The surface covered by this binder lay on YdaF, a putative ribosomal N-acetyltransferase from Bacillota. It ran from a tryptophan-bearing loop, across a helix displaying isoleucine, leucine and lysine side chains, to a neighbouring set of strands. A 64-residue minibinder was modelled against it, with two helices and a C-terminal tail making the contacts.

The target sequence: MLNHIGTQTIITQRLILRKFEIADTQSVFETWMSDPEVQNNYGENACETISETQQILEKWISSYDSNEFYRWSIILKETNRNIGQIAFYLMDSKNQRADVEYCIGQSFWGNGYASEALKALIEYAFRNVGINRVQAFHRSKNILSGKVLQKSGMKYEGTLRQYLIHKDEFDDCIMYAIIRDDWL

The starting binder: MTRAERYRELERLLQELYEEFLDEEEEDYDVDDSTPEEEKAFYDRAWELFSEYIDETFDFDDVD

Predicted complex (target, then binder):
Amino acid sequence: MLNHIGTQTIITQRLILRKFEIADTQSVFETWMSDPEVQNNYGENACETISETQQILEKWISSYDSNEFYRWSIILKETNRNIGQIAFYLMDSKNQRADVEYCIGQSFWGNGYASEALKALIEYAFRNVGINRVQAFHRSKNILSGKVLQKSGMKYEGTLRQYLIHKDEFDDCIMYAIIRDDWL
Amino acid sequence: MTRAERYRELERLLQELYEEFLDEEEEDYDVDDSTPEEEKAFYDRAWELFSEYIDETFDFDDVD
Repeated sequence: MLNHIGTQTIITQRLILRKFEIADTQSVFETWMSDPEVQNNYGENACETISETQQILEKWISSYDSNEFYRWSIILKETNRNIGQIAFYLMDSKNQRADVEYCIGQSFWGNGYASEALKALIEYAFRNVGINRVQAFHRSKNILSGKVLQKSGMKYEGTLRQYLIHKDEFDDCIMYAIIRDDWL
Repeated sequence: MTRAERYRELERLLQELYEEFLDEEEEDYDVDDSTPEEEKAFYDRAWELFSEYIDETFDFDDVD
């Protein structure tokens, strides 16, 4: 049985992963939620106004009352500003499995922040929640996303043919996963 | 050039290379005469081969 403890603060070498706060709204809007390059790859429309970002954050913040809600603001220690997000967006408690997603604002790409955050969430899943399997996928055309997953310790499992629709075309995705025995 | 700009340029190059790689592999592959299992094996192998190729060709130490 999983130990659902929700979104507890996680500290890494360069990052603080914590619950979103309303005070994050400006940096979230500026860094990634208003950026079409980031949001379209994530499958979302970019926010046109800071009010739209605030409304999204209010919904997420209200969800923290549940111990089964897992969504972190990624804070860069050096600046104390939000640079992205990471979450377990789908949990299967019966089968002890979690699906992870993340994004990092464009100006912060290329610094190893995504893999640093993902490694921390994998540890949290196995050690603190009791999850057995963490999985993620990327569109096959997003090659570097696969390298991030590999760098975090996940293993290739297969091509998911025509798994999602992107810009009115079906795209293949690549599935990666790590199980607790691989991590230990 | 910033690290973020290098990342985007590398991603675009890799995407183009993957598309060209798949086009070449598919040239001799008869999808219409394949079972779903054979088709899956083909694309799984294509991804594995491409991934090995780029690992040998590019440096990913600073990726993400």

Every structure and outcome here was computed, and none has been confirmed by experiment. A script chose the substitutions, all of them in the binder. Each design was built on, and compared with, the best one up to that point, called the baseline.

The first design, Arg8→Lys, was predicted to be neutral. In the binder's first helix, Arg8 had hydrogen-bonded to the target's Gln106 and rested against its Trp109. Lysine, also long and positively charged, did both jobs and added a salt bridge to the target's Glu37. The extra charge pair brought no evident gain, and the starting sequence remained the baseline.

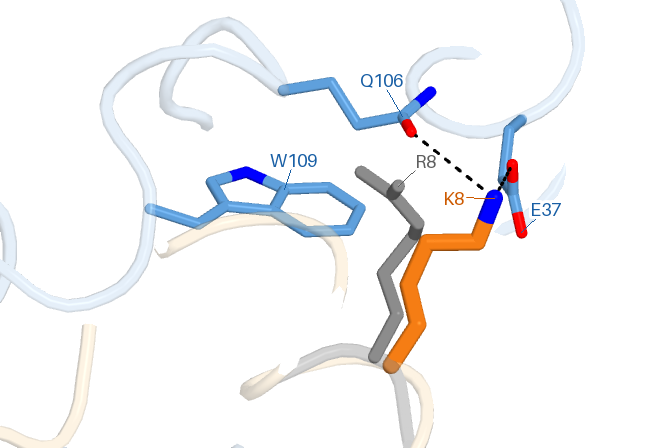
Arg8→Lys beside Glu37, Gln106 and Trp109, with the old side chain in gray, the new one in orange and the target's residues in blue. These views use one predicted model apiece and draw its polar contacts as dashes; the text goes by what most predictions agree on, which may be fewer bonds.

Leu14→Pro was expected to hurt. The leucine, further along the same helix, had nestled against the target's Ile143 and Leu144. With proline there, the model could not place the binder reliably, so no new contacts could be read. Proline lacks the backbone NH that a helix needs and has little of leucine's reach, so it may have disturbed both the helix and the hydrophobic fit.

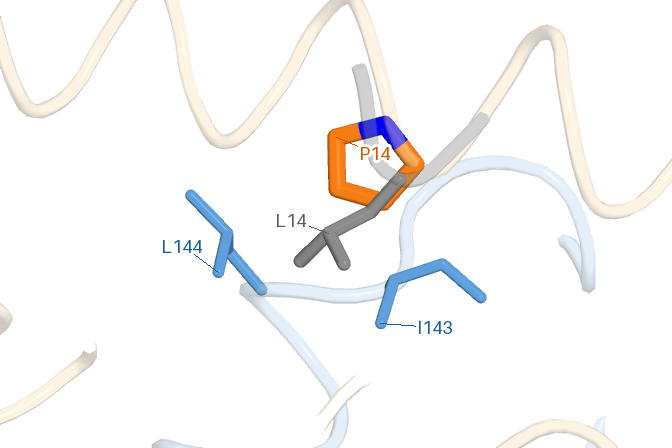
Leu14→Pro with the target's Ile143 and Leu144.

With Trp47→Tyr, the modelled interaction stayed about the same. The tryptophan, in the binder's second helix, had lain across the target's His138, Ile143, Tyr156 and Ile174. Tyrosine kept all of these but Ile143 and formed hydrogen bonds to His138 and the target's Tyr176. Elsewhere, the binder's Glu11 lost its hold on the target's Asn142 and on the backbone of Ile143 and Leu144. Gains and losses may have cancelled, and the baseline kept its tryptophan.

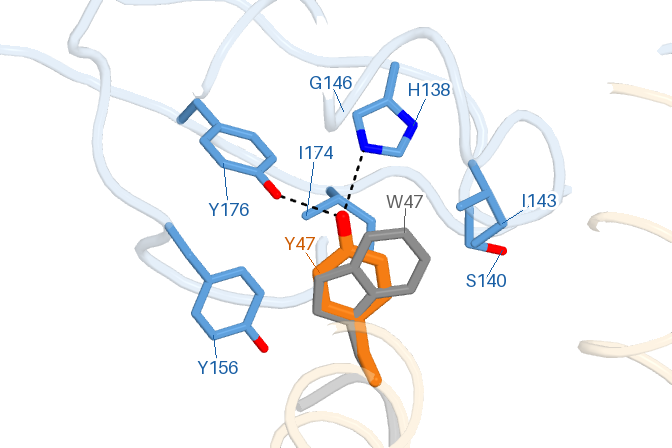
Trp47→Tyr among the target's His138, Ile143, Tyr156, Ile174 and Tyr176.

The pair Arg3→Lys/Leu14→Ala was predicted to be deleterious. Arg3 had hydrogen-bonded to the target's Asn111, and Leu14 had covered Ile143 and Leu144, but the new complex was too uncertain to interpret. Alanine suits a helix well, yet it would leave much of that hydrophobic patch bare. This was a plausible cause, although its effect could not be separated from that of the lysine.

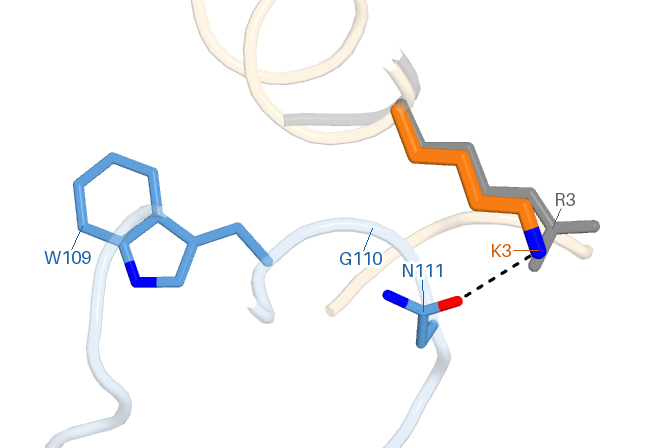
Arg3→Lys near the target's Trp109, Gly110 and Asn111.

Tyr43→Gln made no appreciable difference to predicted binding. The tyrosine had leaned on Thr159, in one of the target's strands. The result hinted that an aromatic ring was dispensable here, but the glutamine design had no dependable binding geometry, so that reading remained tentative. The substitution was not kept.

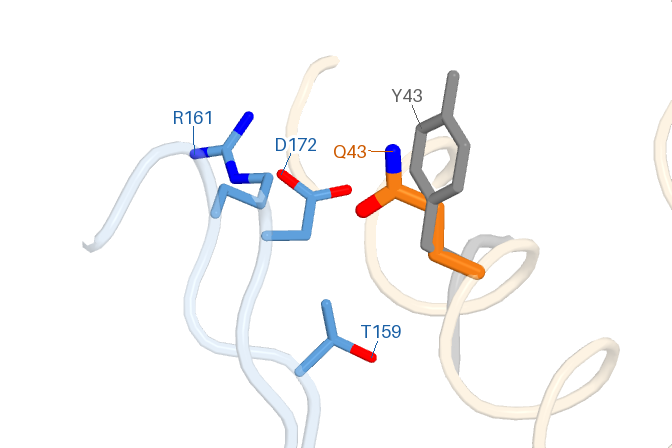
Tyr43→Gln with the target's Thr159, Arg161 and Asp172.

Under Glu11→Gln, the modelled interaction got stronger. Glutamate had touched the target's Asn142 and Leu144 and hydrogen-bonded to the backbone of Ile143 and Leu144, where a target helix begins. Glutamine preserved all of this and also bonded to the backbone of the target's Lys141. The two side chains are nearly the same shape, but an amide can donate hydrogen bonds as well as accept them, which probably suited this stretch of exposed backbone. In the tail, the binder's Asp64 also gained a salt bridge to the target's Lys151. This design became the baseline.

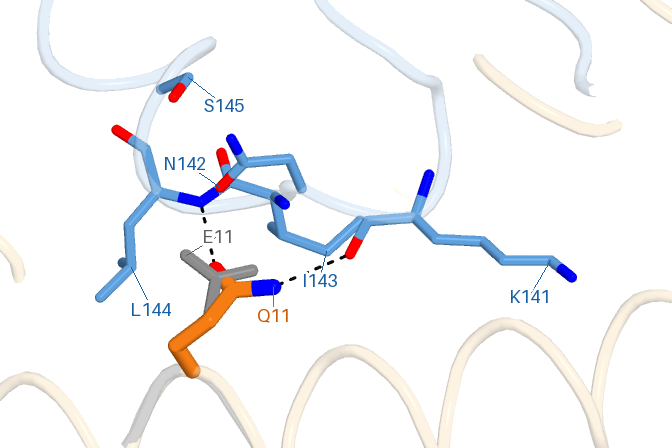
Glu11→Gln against the target's Lys141, Asn142, Ile143 and Leu144.

Leu14→Trp was expected to hurt badly. The leucine's contacts with the target's Ile143 and Leu144 gave way to a complex that the model could not resolve with any assurance. Tryptophan is hydrophobic too, but its broad, rigid rings may simply not have fitted. Together with the proline and alanine designs, this suggested a site needing a helix-friendly side chain of about leucine's size.

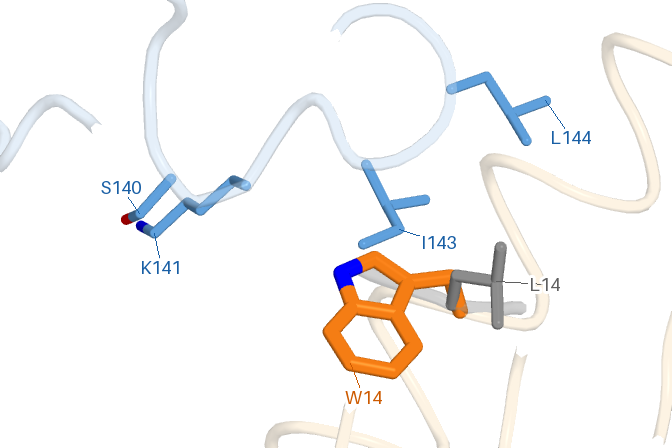
Leu14→Trp beside the target's Ser140, Lys141, Ile143 and Leu144.

Combining Tyr43→Phe/Val63→Ser weakened the modelled interaction. In the baseline, Tyr43 lay against the target's Thr159 and Arg161, while Val63 in the tail touched Leu144 and made a backbone hydrogen bond to Lys151. No trustworthy arrangement emerged for the new design. Since glutamine had seemed tolerable at position 43, suspicion fell on the loss of valine's nonpolar contact, but neither substitution was tested alone.

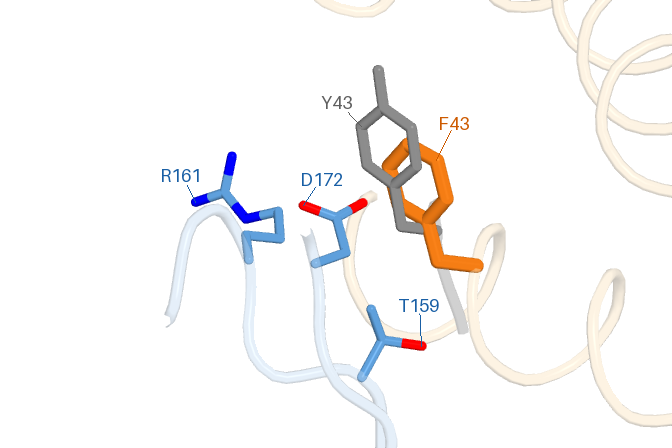
Tyr43→Phe near the target's Thr159, Arg161 and Asp172.

Gln11→Trp/Val63→Ile was predicted to be deleterious. Tryptophan reached the target's Glu37, Trp109 and Leu144 and hydrogen-bonded to Asn142, but gave up glutamine's bonds to the target backbone. Ile63 only grazed the target's Gly110, without valine's contacts to Leu144 and Lys151, and the binder's Asp64 lost its backbone bond to Gly110. New contacts from the binder's Arg3 to Asn111 and from its Arg12 to Glu37 were apparently too little compensation. Either substitution could have been responsible.

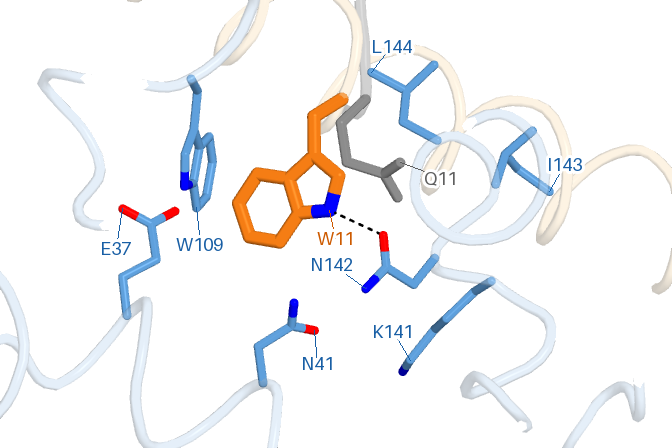
Gln11→Trp among the target's Glu37, Trp109, Asn142, Ile143 and Leu144.

On its own, Gln11→Phe made the modelled interaction weaker. The position of the phenylalanine design on the target was uncertain, but its ring has no way of replacing glutamine's hydrogen bonds to the backbone of Lys141, Ile143 and Leu144. Position 11 therefore seemed to need polar chemistry, even with hydrophobic target residues right beside it.

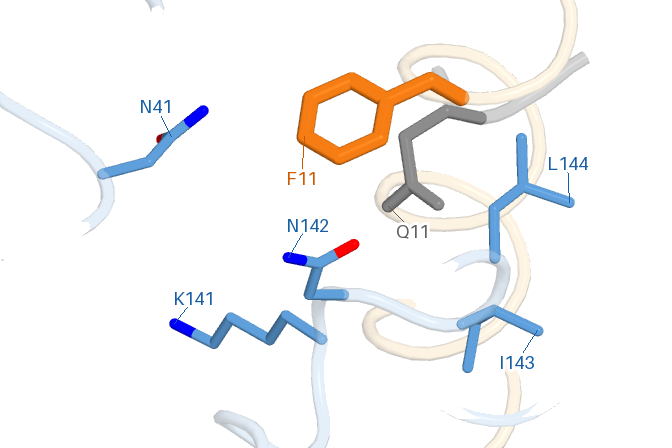
Gln11→Phe with the target's Lys141, Asn142, Ile143 and Leu144.

Tyr7→Ile/Arg8→Lys was expected to help. Tyrosine had touched the target's Trp109 and Leu144, whereas the smaller isoleucine touched only Trp109. Lys8 kept arginine's contacts with Gln106 and Trp109 and lay alongside Glu37, forming a salt bridge, while the binder's Ala4 shifted from the target's Ser107 to Gln106. A less bulky residue at position 7 may have let the helix settle more comfortably. The lysine had been neutral on an earlier baseline, which pointed toward isoleucine or the combination without isolating either. Both were carried forward.

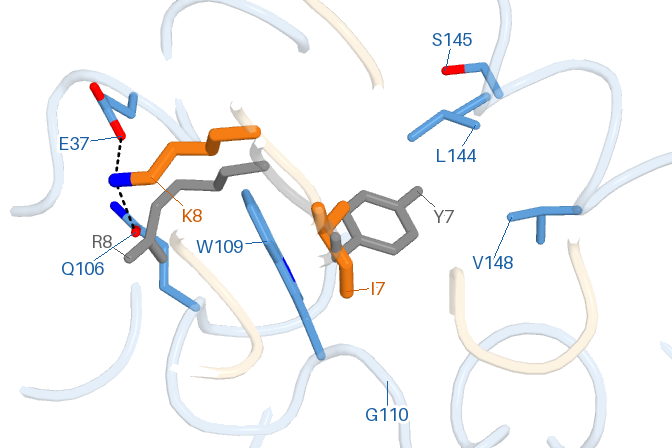
Tyr7→Ile/Arg8→Lys beside the target's Glu37, Gln106, Trp109 and Leu144.

Trp47→His was predicted to be beneficial. Of tryptophan's contacts with the target's His138, Ser140, Ile143, Tyr156 and Ile174, histidine retained only Tyr156, and it added a hydrogen bond to Tyr176. The binder's Asp44 moved against Tyr156 but lost its bond to the backbone of Thr159. The binder's Glu48 also left Tyr156, and its Ser51 stopped bonding to Lys147.

These contacts did not readily explain the gain, especially as tyrosine had also bonded to Tyr176 without any predicted benefit. A compact polar ring may have been easier to accommodate. His47 joined the baseline.

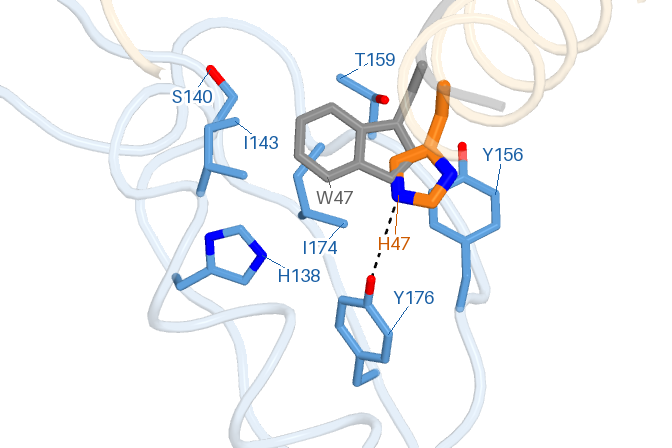
Trp47→His among the target's His138, Ile143, Tyr156, Ile174 and Tyr176.

With Phe60→Ser, the modelled interaction became far weaker. The phenylalanine, in the binder's tail, had rested on the target's Leu144 and Lys147, and without it the model found no convincing placement. An aromatic ring can cover both a leucine and the hydrocarbon stem of a lysine, which a small polar serine cannot. Phe60 probably helped anchor the tail to the target helix.

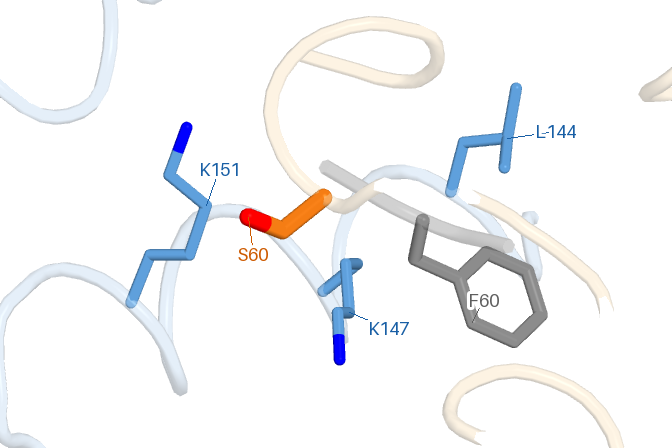
Phe60→Ser next to the target's Leu144, Lys147 and Lys151.

The triple substitution Arg3→Gln/Glu26→Lys/Ser51→Asn was expected to help. In this baseline, Arg3 had touched the target's Trp109 and Gly110 and bonded to the Gly110 backbone, and glutamine kept just the Gly110 interactions. Position 26 made no consistent contact with the target before or after. Ser51 had only brushed Lys147, whereas the longer asparagine hydrogen-bonded to both Lys147 and Gln150 of the target. That was the most visible gain, though the credit could not be assigned to any one substitution. All three entered the baseline.

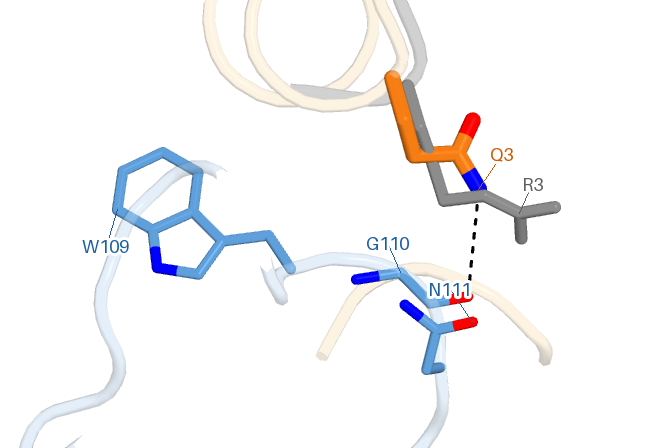
Arg3→Gln beside the target's Trp109, Gly110 and Asn111.

Predicted binding weakened with Tyr18→Leu/Glu39→Ala. Tyrosine had spanned the target's Ser140, Lys141 and Ile143, while leucine reached only Ile143. Alanine still touched the target's Arg161 but could not form glutamate's salt bridge. The binder's Glu19 also lost a salt bridge to Lys141, and its Asp44 and His47 no longer pressed against Tyr156, although Asp44 regained hydrogen bonds to Thr159. Reduced coverage and lost charge pairing were both plausible causes, and the baseline stood.

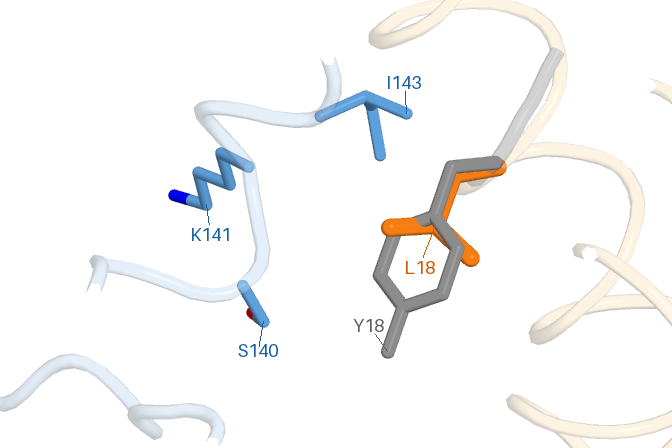
Tyr18→Leu with the target's Ser140, Lys141 and Ile143.

Gln11→Ile/Asn51→Tyr was predicted to be deleterious. Isoleucine touched the target's Trp109 and Leu144 but made none of glutamine's backbone bonds. Tyr51 lay against Ile143, Lys147 and Gln150, trading asparagine's hydrogen bonds for one to the Ile143 backbone. Contacts from the binder's Ala4, Lys8 and Ile54 to the target's Gln106, Glu37 and Lys147, respectively, also disappeared. The outcome matched the other hydrophobic replacements at position 11, though the tyrosine may have contributed.

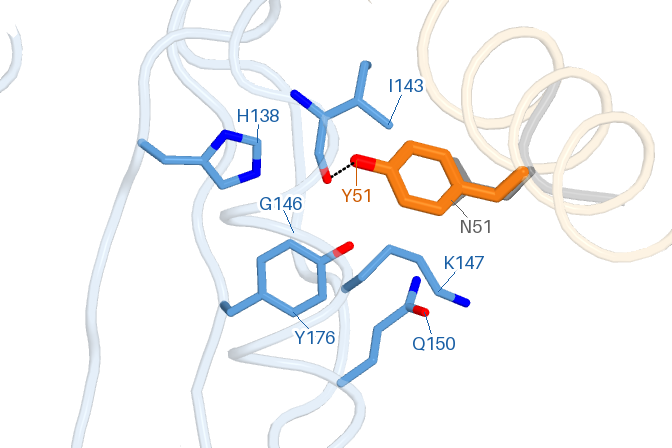
Asn51→Tyr near the target's Ile143, Lys147 and Gln150.

The best design overall thus carried Arg3→Gln/Tyr7→Ile/Arg8→Lys/Glu11→Gln/Glu26→Lys/Trp47→His/Ser51→Asn. Its modelled interaction was far stronger than that of the starting binder, and its interface was predicted with confidence.

Its sequence: MTQAERIKELQRLLQELYEEFLDEEKEDYDVDDSTPEEEKAFYDRAHELFNEYIDETFDFDDVD

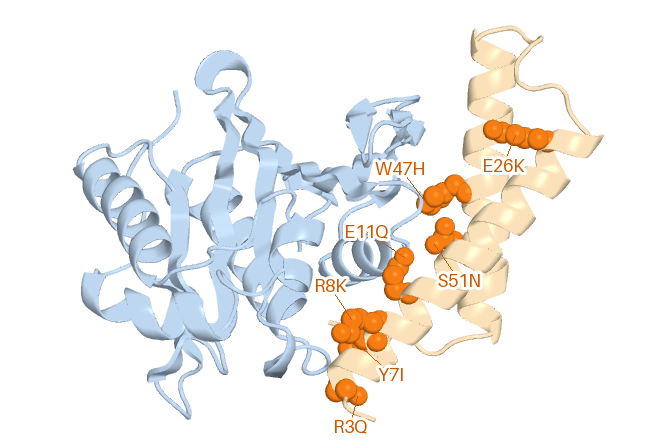
The whole final complex, with the target in pale blue, the binder in pale orange and the side chains that differ from the start as orange spheres.

The predictions favored a binder that covered the target's Ile143 and Leu144 with well-fitted hydrophobic side chains, notably leucine at binder position 14 and phenylalanine at 60. Right beside them, they favored glutamine at 11 to hydrogen-bond with the target backbone from Lys141 to Leu144. At 47, histidine facing the target's Tyr156 and Tyr176 was preferred to tryptophan.

Support was less direct for positions changed in groups. The favored designs placed Ile7 and Lys8 by the target's Trp109 and Glu37, Asn51 by Lys147 and Gln150, Tyr18 across Ser140, Lys141 and Ile143, Glu39 opposite Arg161, and Val63 against Leu144. The clearest things to avoid, by these predictions, were proline or tryptophan at 14, serine at 60, and hydrophobic side chains at 11 that left the target's backbone without its polar partner.